# Nanobody variants against ribosomal protein S17

The target was ribosomal protein S17 from Pseudogymnoascus.

Target sequence: MSAPQSRVINAVVLTAGLMQKTVKVRIGGQKWNKHVRKYFNYPQTVLVHDPRSSLRAGDIIEISSGWRVSKSVRHVVSRIIAPFGEPIEARPSVMTEVERLEERRLKKEAKQLRRAKIGTEEKIEENA

Starting nanobody, numbered sequentially along the chain: EVQLVESGGGLVQAGGSLRLSCVASGITLSNSIMAWYRQPPGNERDWVATIRGDGTYYADSVKGRFTVSRDNAKNTLYLQMNSLEPEDTATYYCWDFNFNIWGQGTLVTVSS

Backbone model:
Amino acid sequence: MSAPQSRVINAVVLTAGLMQKTVKVRIGGQKWNKHVRKYFNYPQTVLVHDPRSSLRAGDIIEISSGWRVSKSVRHVVSRIIAPFGEPIEARPSVMTEVERLEERRLKKEAKQLRRAKIGTEEKIEENA
Amino acid sequence: EVQLVESGGGLVQAGGSLRLSCVASGITLSNSIMAWYRQPPGNERDWVATIRGDGTYYADSVKGRFTVSRDNAKNTLYLQMNSLEPEDTATYYCWDFNFNIWGQGTLVTVSS
Repeated sequence: MSAPQSRVINAVVLTAGLMQKTVKVRIGGQKWNKHVRKYFNYPQTVLVHDPRSSLRAGDIIEISSGWRVSKSVRHVVSRIIAPFGEPIEARPSVMTEVERLEERRLKKEAKQLRRAKIGTEEKIEENA
Repeated sequence: EVQLVESGGGLVQAGGSLRLSCVASGITLSNSIMAWYRQPPGNERDWVATIRGDGTYYADSVKGRFTVSRDNAKNTLYLQMNSLEPEDTATYYCWDFNFNIWGQGTLVTVSS
């Protein structure tokens, strides 16, 4: 087998800063045209989670599938290949998978604590 | 049929130079984004260099030693590799962003 590993997904950031912690990217592709009997480029646009807002429009990046943030956002940035403009060292670092999992855990804990606090305050008011 | 074909690999001694070529067929390589990757023996594929328009970008491990360039008239992407080190031993792959396709690879072996 000499073909490259199929899970390398490269993209170019089209827009950043329009959505909180989400960028729009372009992914290359090809589509068979049966009338001309040749492949044509077939770019696709997807939304990508950028948890530390590390990405800027024009960046060339790698993305990973399987990180669902919402119905529409199912990819996350894994690495900046070629930064556009602002150098990498001047930016928030790209969040690693371990860091993303820890952030998700901490957010779940904070939400549970907040709900318990609200429940306690409601019981106090009812009894007063 | 859209294809990328790499060539120019071979055996070279440390400190030597090689120029890799990647010829595209079935497409015209205009100002597309193209890149070189490499896969060392027993390791994962790693990014080497990217060209977008006139801009070039390099992995830290190859900066100052490798130069990526493109000849649109010949529909060919090049990677000039200078001051080669044994750590540069790998199969080198050419990649095209627009079609999201890879070449078959060309082996570079750098002996000490």

All structures were modeled, and every binding outcome is a prediction from them rather than a measurement.

## CDR1 and CDR2 at target Ile60 and Ala82

Variant 1 carried p.Ile33Tyr in the binder's CDR1 and was predicted to diminish binding relative to the starting design, the initial baseline. Ile33 had rested against target Ile60, and with tyrosine the complex could not be modeled confidently. The large polar ring may have crowded a site suited to a compact aliphatic group.

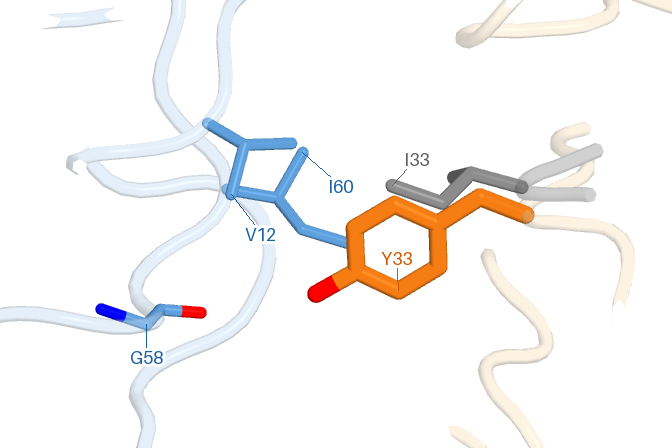
Edit p.Ile33Tyr, with the old side chain gray, the new one orange, and target Val12, Gly58 and Ile60 blue. Only one of the repeated predictions is pictured each time, with dashes for its possible hydrogen bonds; the text goes by what most predictions agree on, which may be fewer bonds.

For variant 2, p.Tyr57Ile in CDR2, the predicted effect was neutral. Isoleucine lay against target Ala82 just as tyrosine had, suggesting that this small nonpolar contact needed neither a ring nor a hydroxyl. The baseline kept Tyr57.

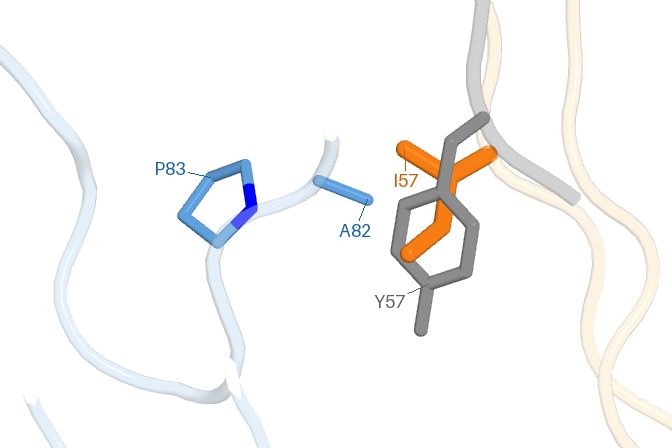
Edit p.Tyr57Ile beside target Ala82 and Pro83.

Variant 3, p.Arg52Met in CDR2, had a negative predicted effect and was set aside. Arg52 had hydrogen-bonded to the backbone of target Gly58 while leaning on target Ile60; the variant had no reliable placement. Methionine is long and flexible but cannot donate that bond, which may explain the loss.

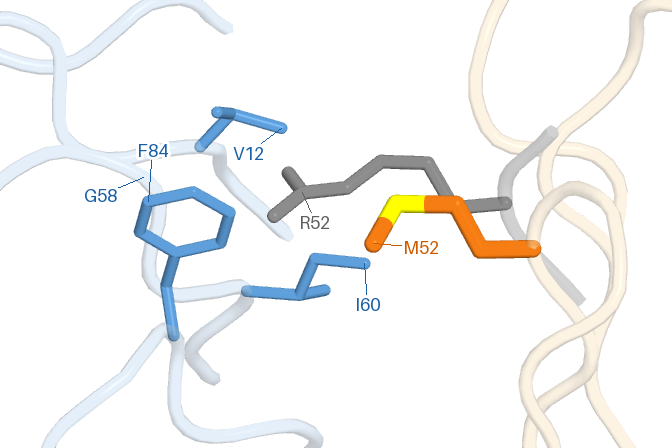
Edit p.Arg52Met with target Val12, Gly58, Ile60 and Phe84.

## CDR3 along the target strands, and CDR2 position 52

Variant 4 introduced p.Phe99Trp in CDR3 and was predicted to boost binding. Tryptophan occupied the same patch as phenylalanine, formed by target Gln30, Tyr39, Phe40 and Asn41, and neighboring binder Asn98 gained a backbone hydrogen bond to target Asn41. The broader indole plausibly covered these aromatic and amide groups more fully and settled the loop. This variant became the baseline.

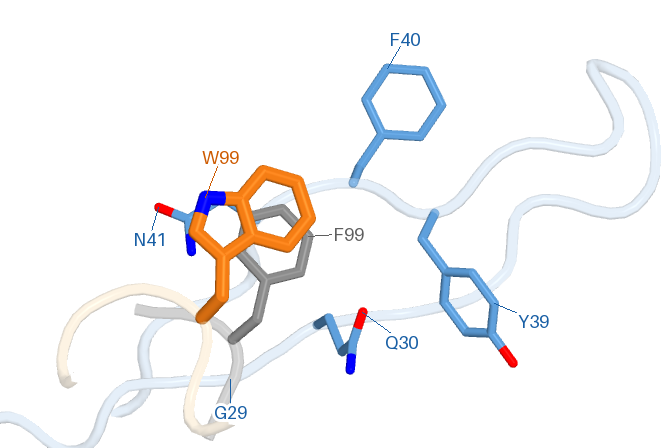
Edit p.Phe99Trp among target Gln30, Tyr39, Phe40 and Asn41.

The predicted effect of variant 5, p.Trp99His/p.Ile101Met in CDR3, was strongly negative, and the baseline stood. Trp99 had covered the patch around target Phe40, whereas binder Ile101 had only grazed target Gln30. After the edits, no dependable binding mode emerged. Exchanging indole for a smaller, more polar ring seemed the likelier cause, although the edits were not separated.

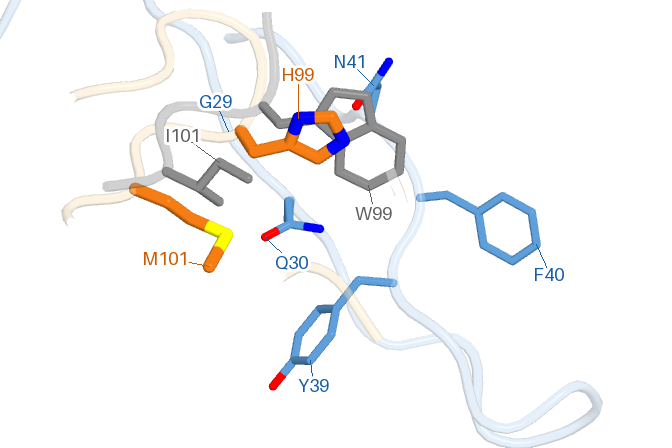
Edits p.Trp99His/p.Ile101Met with target Gln30, Tyr39, Phe40 and Asn41.

Variant 6, p.Arg52Asn/p.Asn98Tyr across CDR2 and CDR3, was predicted to diminish binding sharply and was dropped. In the baseline, Arg52 reached target Gly58 and Ile60, and binder Asn98 made backbone hydrogen bonds with target Gly29 and Asn41. The edited binder's position was uncertain. Asparagine may have been too short at 52, tyrosine too bulky at 98, or both.

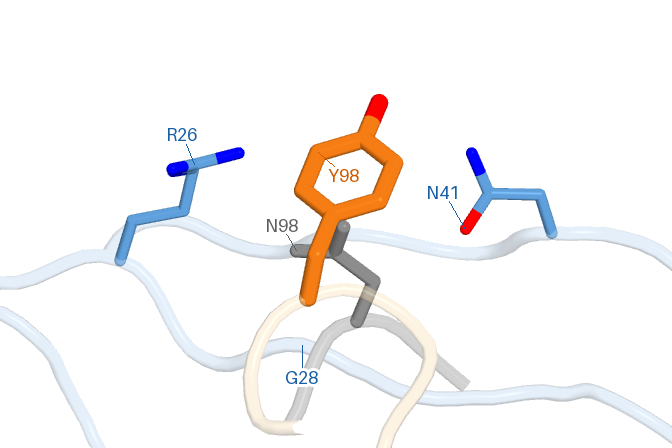
Edit p.Asn98Tyr near target Arg26, Gly28 and Asn41.

In variant 7, the CDR3 pair p.Phe97Val/p.Asn100Asp had a large negative predicted effect, so neither edit was kept. Phe97 had contacted target Ala11, Val12 and Arg26, and binder Asn100 had sat against target Gly28. No convincing complex was obtained for the variant. Valine branches close to the backbone and aspartate is costly to bury, so either could have unsettled the loop.

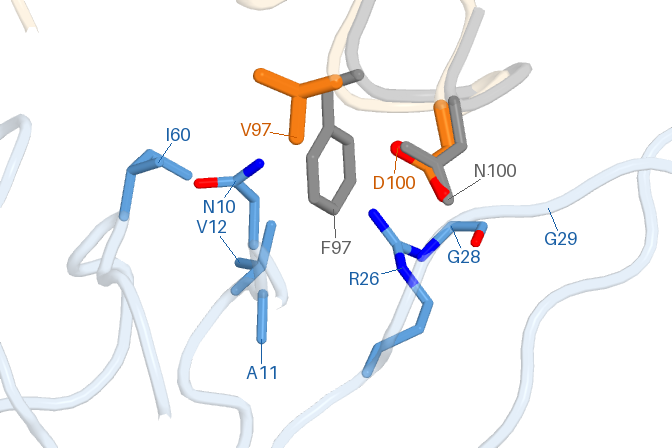
Edits p.Phe97Val/p.Asn100Asp with target Ala11, Val12, Arg26 and Gly28.

Variant 8, p.Asn98Asp in CDR3, left predicted binding essentially unchanged and was not adopted. Aspartate preserved the backbone hydrogen bonds with target Gly29 and Asn41, though binder Trp102 lost its contact with target Val8. Main-chain bonds can survive a swap between similarly shaped side chains, which probably explained the tolerance.

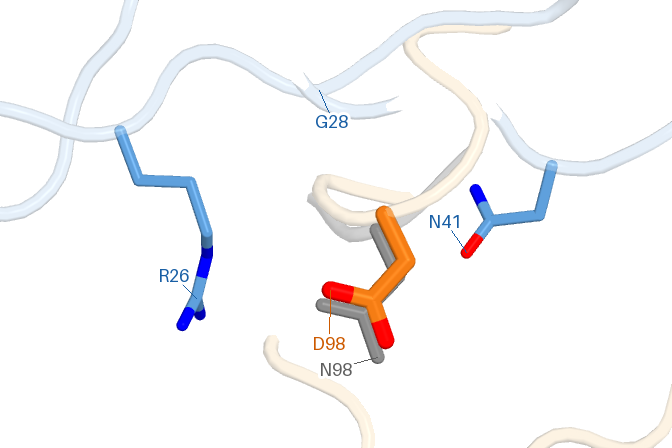
Edit p.Asn98Asp beside target Arg26, Gly28 and Asn41.

At the same position, p.Asn98Trp in variant 9 was predicted to diminish binding. Tryptophan lay against target Arg26 and Asn41 and kept the backbone bond to the latter, but the main-chain pairing with target Gly29 disappeared. Accommodating the ring may have shifted the loop at a cost the new packing did not repay. The baseline retained Asn98.

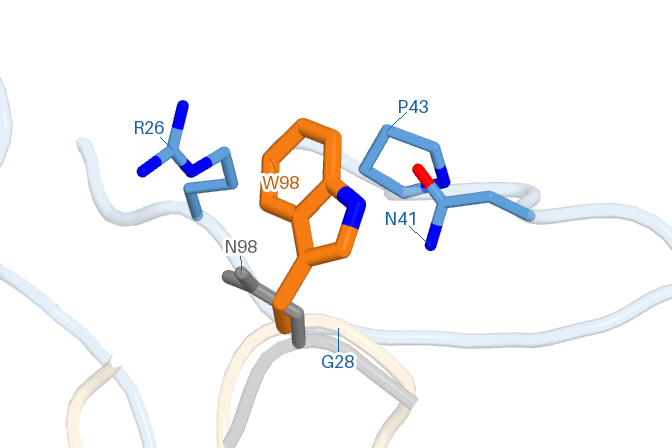
Edit p.Asn98Trp with target Arg26, Gly28, Asn41 and Pro43.

Variant 10 placed p.Arg52Val in CDR2, and the predicted effect was negative. Where arginine had bonded to the backbone of target Gly58 and touched target Ile60, valine gave no trustworthy arrangement. Together with the methionine result, this suggested that nonpolar surface alone could not replace a long hydrogen-bond donor. Arg52 stayed.

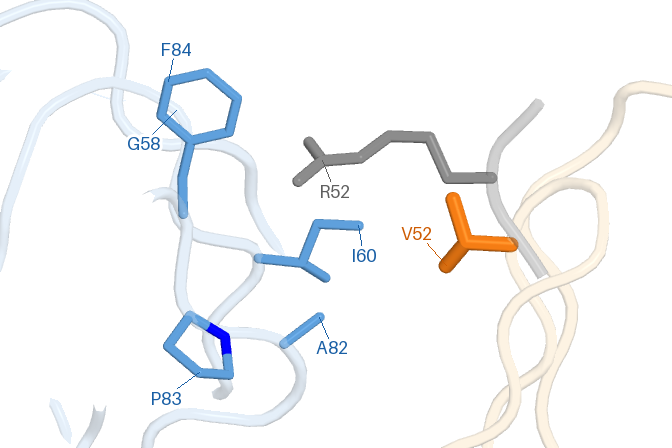
Edit p.Arg52Val near target Gly58, Ile60, Ala82 and Phe84.

With p.Phe97Tyr/p.Ile101Val in CDR3, variant 11 was predicted to bind about as well as the baseline, which it did not replace. Tyr97 kept the ring's contacts with target Ala11, Val12 and Arg26 and added a hydrogen bond to that arginine's backbone. Binder Val101, like isoleucine, only brushed target Gln30. The new bond may merely have offset the cost of taking a hydroxyl out of water.

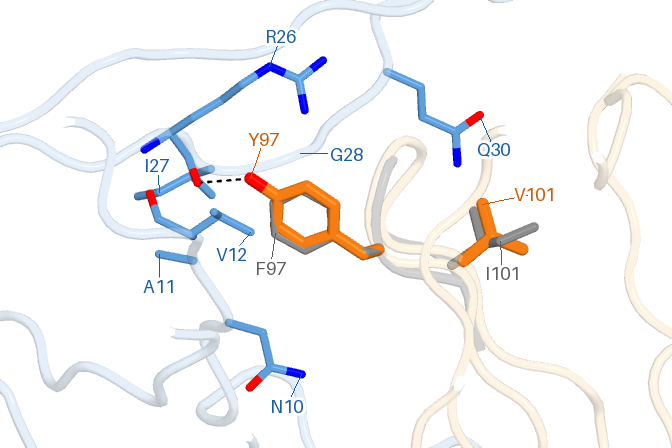
Edits p.Phe97Tyr/p.Ile101Val with target Ala11, Val12, Arg26 and Gln30.

Variant 12, p.Asn100Thr in CDR3, was predicted to diminish binding greatly and was discarded. Asn100 had nestled against target Gly28, but the threonine variant could not be placed with confidence. Glycine lets a partner approach the main chain closely, and threonine's branched shape may have fitted that space poorly.

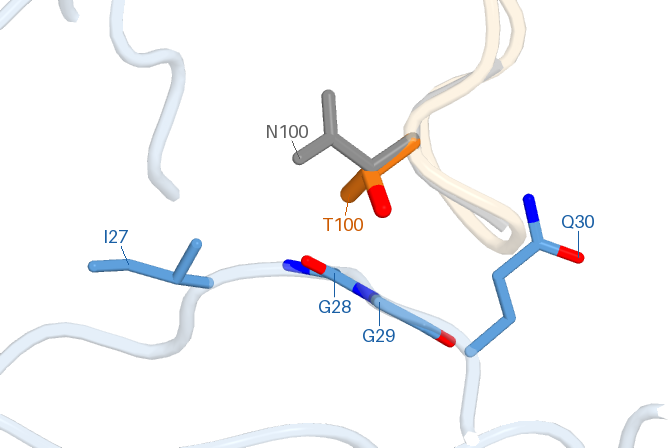
Edit p.Asn100Thr laid onto the earlier design's pose, with target Ile27, Gly28, Gly29 and Gln30.

For p.Trp99Leu, the CDR3 edit in variant 13, the predicted effect was negative. Leucine still touched target Gln30 and Asn41 but no longer reached target Tyr39 or Phe40, and binder Asn98 lost its backbone bond to target Asn41. New contacts from binder Trp47 to target Arg79 and binder Thr50 to target Ile81 did not compensate. The patch appeared to prefer a broad aromatic face, and Trp99 remained.

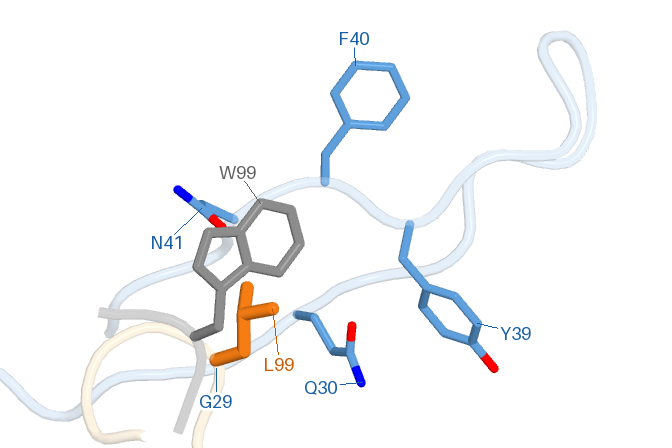
Edit p.Trp99Leu among target Gln30, Tyr39, Phe40 and Asn41.

Variant 14 carried p.Asn98Leu in CDR3 and was predicted to diminish binding, leaving the baseline in place. The main-chain pairing with target Gly29 survived, but the backbone hydrogen bond to target Asn41 gave way to simple packing. As with tryptophan, a bulky hydrophobic group here seemed to disturb the loop's hydrogen bonding.

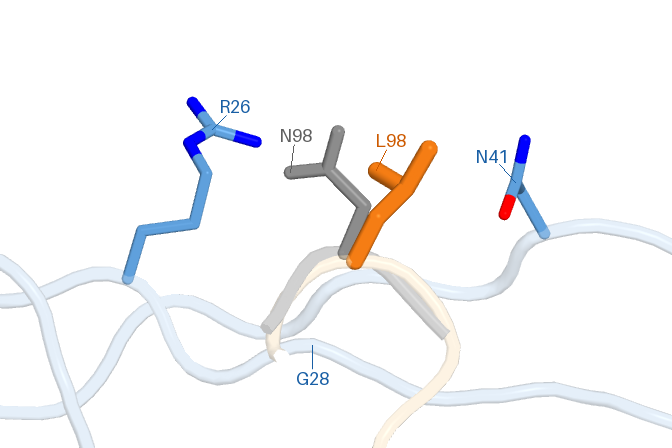
Edit p.Asn98Leu beside target Arg26, Gly28 and Asn41.

## The CDR loops across the target face

Variant 15 combined CDR1 and CDR3 edits, p.Ile33Val/p.Asn98Lys, with a positive predicted effect. Val33 kept the contact with target Ile60, while binder Lys98 held no consistent contact in place of asparagine's backbone bonds. Binder Thr50 gained packing and a backbone-directed hydrogen bond at target Ile81, and binder Trp47 met target Arg79. Meanwhile binder Phe97 left target Ala11, and binder Trp99 left target Phe40 and Asn41.

The smaller valine may have let the CDR2 side sit closer, but neither edit was tested alone, and these mixed contact changes did not clearly explain the gain. Both edits entered the baseline.

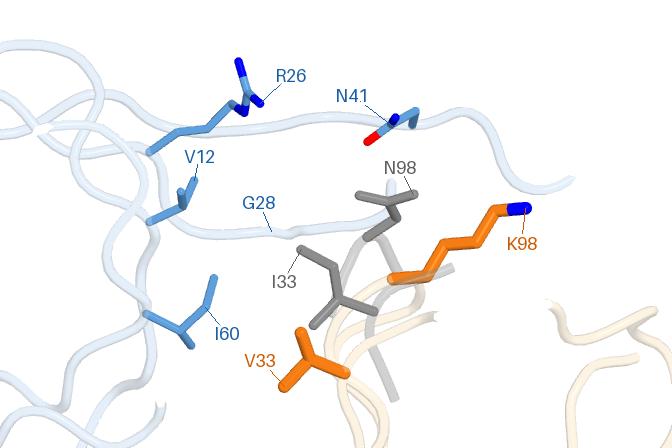
Edits p.Ile33Val/p.Asn98Lys with target Val12, Arg26, Gly28, Asn41 and Ile60.

In variant 16, p.Phe97Leu in CDR3 was predicted to boost binding. Phenylalanine had by then been resting on target Val12 and Ile60; leucine lay on target Ala11 instead. Binder Lys98 gained packing and a backbone hydrogen bond with target Asn41, and binder Trp99 recovered target Phe40, although binder Arg52 lost the packing and hydrogen bond it had been making at target Ala82. A smaller nonpolar side chain may have let CDR3 seat more closely. The edit was carried into the baseline.

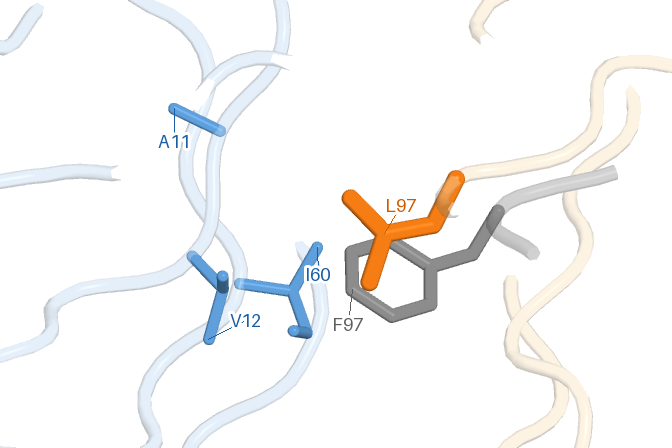
Edit p.Phe97Leu near target Ala11, Val12 and Ile60.

The predicted effect of variant 17, p.Leu29Phe/p.Gly55Tyr in CDR1 and CDR2, was neutral. Neither position engaged the target consistently before or after, and binder Leu97 lost its contact with target Ala11. The added rings probably lay too far from the target to help, and neither was retained.

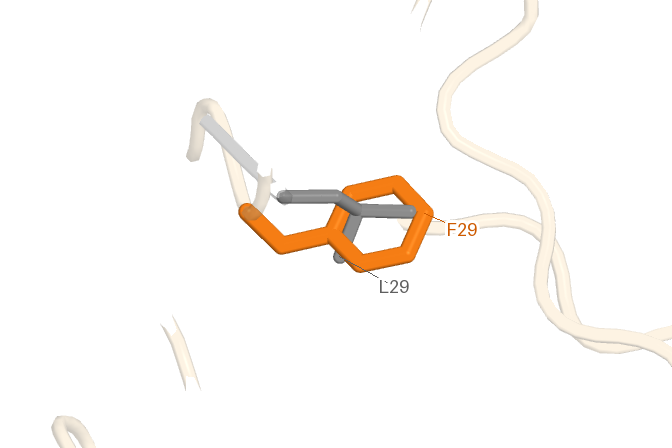
Edit p.Leu29Phe, with no target residue close enough to be drawn.

Variant 18 introduced p.Asn100Met in CDR3, with a strongly negative predicted effect. In this baseline, Asn100 both touched target Gly28 and hydrogen-bonded to its backbone; methionine left the binding mode unresolved. Since threonine had also fared badly, the site seemed to need asparagine's particular shape and amide group. Asn100 was kept.

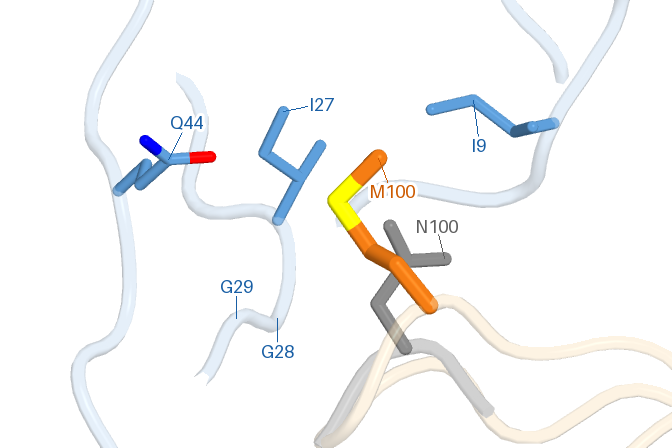
Edit p.Asn100Met with target Ile9, Ile27, Gly28, Gly29 and Gln44.

Variant 19, p.Tyr57Ile/p.Trp95Thr in CDR2 and CDR3, made little difference to predicted binding and was not adopted. Tyr57 had rested on target Ala82 and Pro83, whereas isoleucine only skimmed target Ile81, Pro83 and Ile88. Binder Thr95 gave up tryptophan's contact with target Asn10. Binder Leu97 moved from target Ala11 to target Asn10 and Ile81, binder Arg52 regained its bond to the backbone of target Ala82, and binder Lys98 released target Asn41. These gains and losses may have roughly canceled.

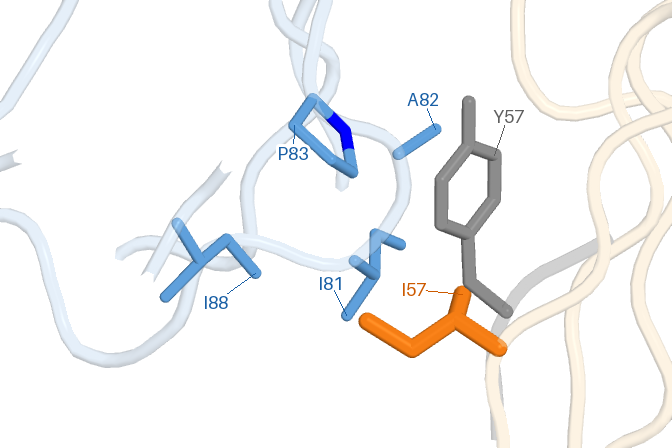
Edit p.Tyr57Ile near target Ile81, Ala82, Pro83 and Ile88.

## The whole interface

The best design overall was variant 16, carrying p.Ile33Val/p.Phe97Leu/p.Asn98Lys/p.Phe99Trp. Together these edits were predicted to boost binding greatly over the start, with moderate confidence in the modeled interface.

Final sequence: EVQLVESGGGLVQAGGSLRLSCVASGITLSNSVMAWYRQPPGNERDWVATIRGDGTYYADSVKGRFTVSRDNAKNTLYLQMNSLEPEDTATYYCWDLKWNIWGQGTLVTVSS

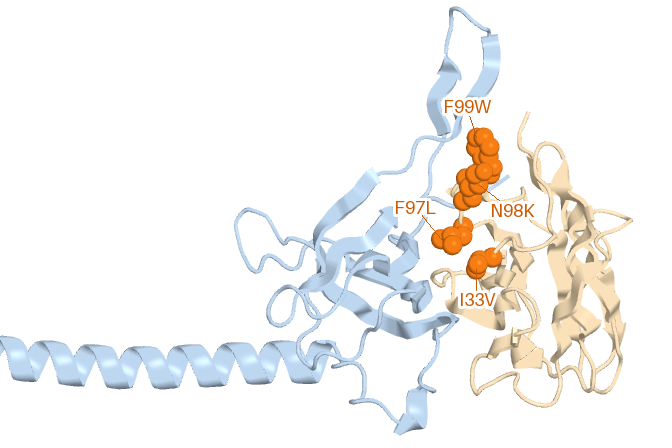
The final complex, with the target pale blue, the binder pale orange, and side chains that differ from the start as orange spheres.

The predictions favored a binder with a broad aromatic Trp99 on the patch around target Gln30, Phe40 and Asn41. They also favored polar side chains that reached the backbone at the target's glycines: binder Asn100 at target Gly28, and binder Arg52 at target Gly58. Modest aliphatic groups suited the nonpolar sites, with binder Leu97 on target Ala11 and binder Val33 on target Ile60, though valine's benefit was seen only together with binder Lys98.

Unedited residues supplied further modeled contacts, whose importance went untested. Binder Tyr37 hydrogen-bonded to target Asn10 and Glu62, binder Asp46 formed a salt bridge with target Arg79, and binder Trp47 and Thr50 lay against target Ile81.

On the binder, the predictions argued against tyrosine at 33, nonpolar replacements at 52, tryptophan or leucine at 98, smaller side chains at 99, and giving up asparagine at 100. Positions 29, 55, 57 and 95 tolerated the edits tried without gain. Extra bulk was favored at 99, where a large ring met a broad patch; elsewhere, the predictions generally favored a compact fit and well-placed hydrogen bonds to the target's backbone.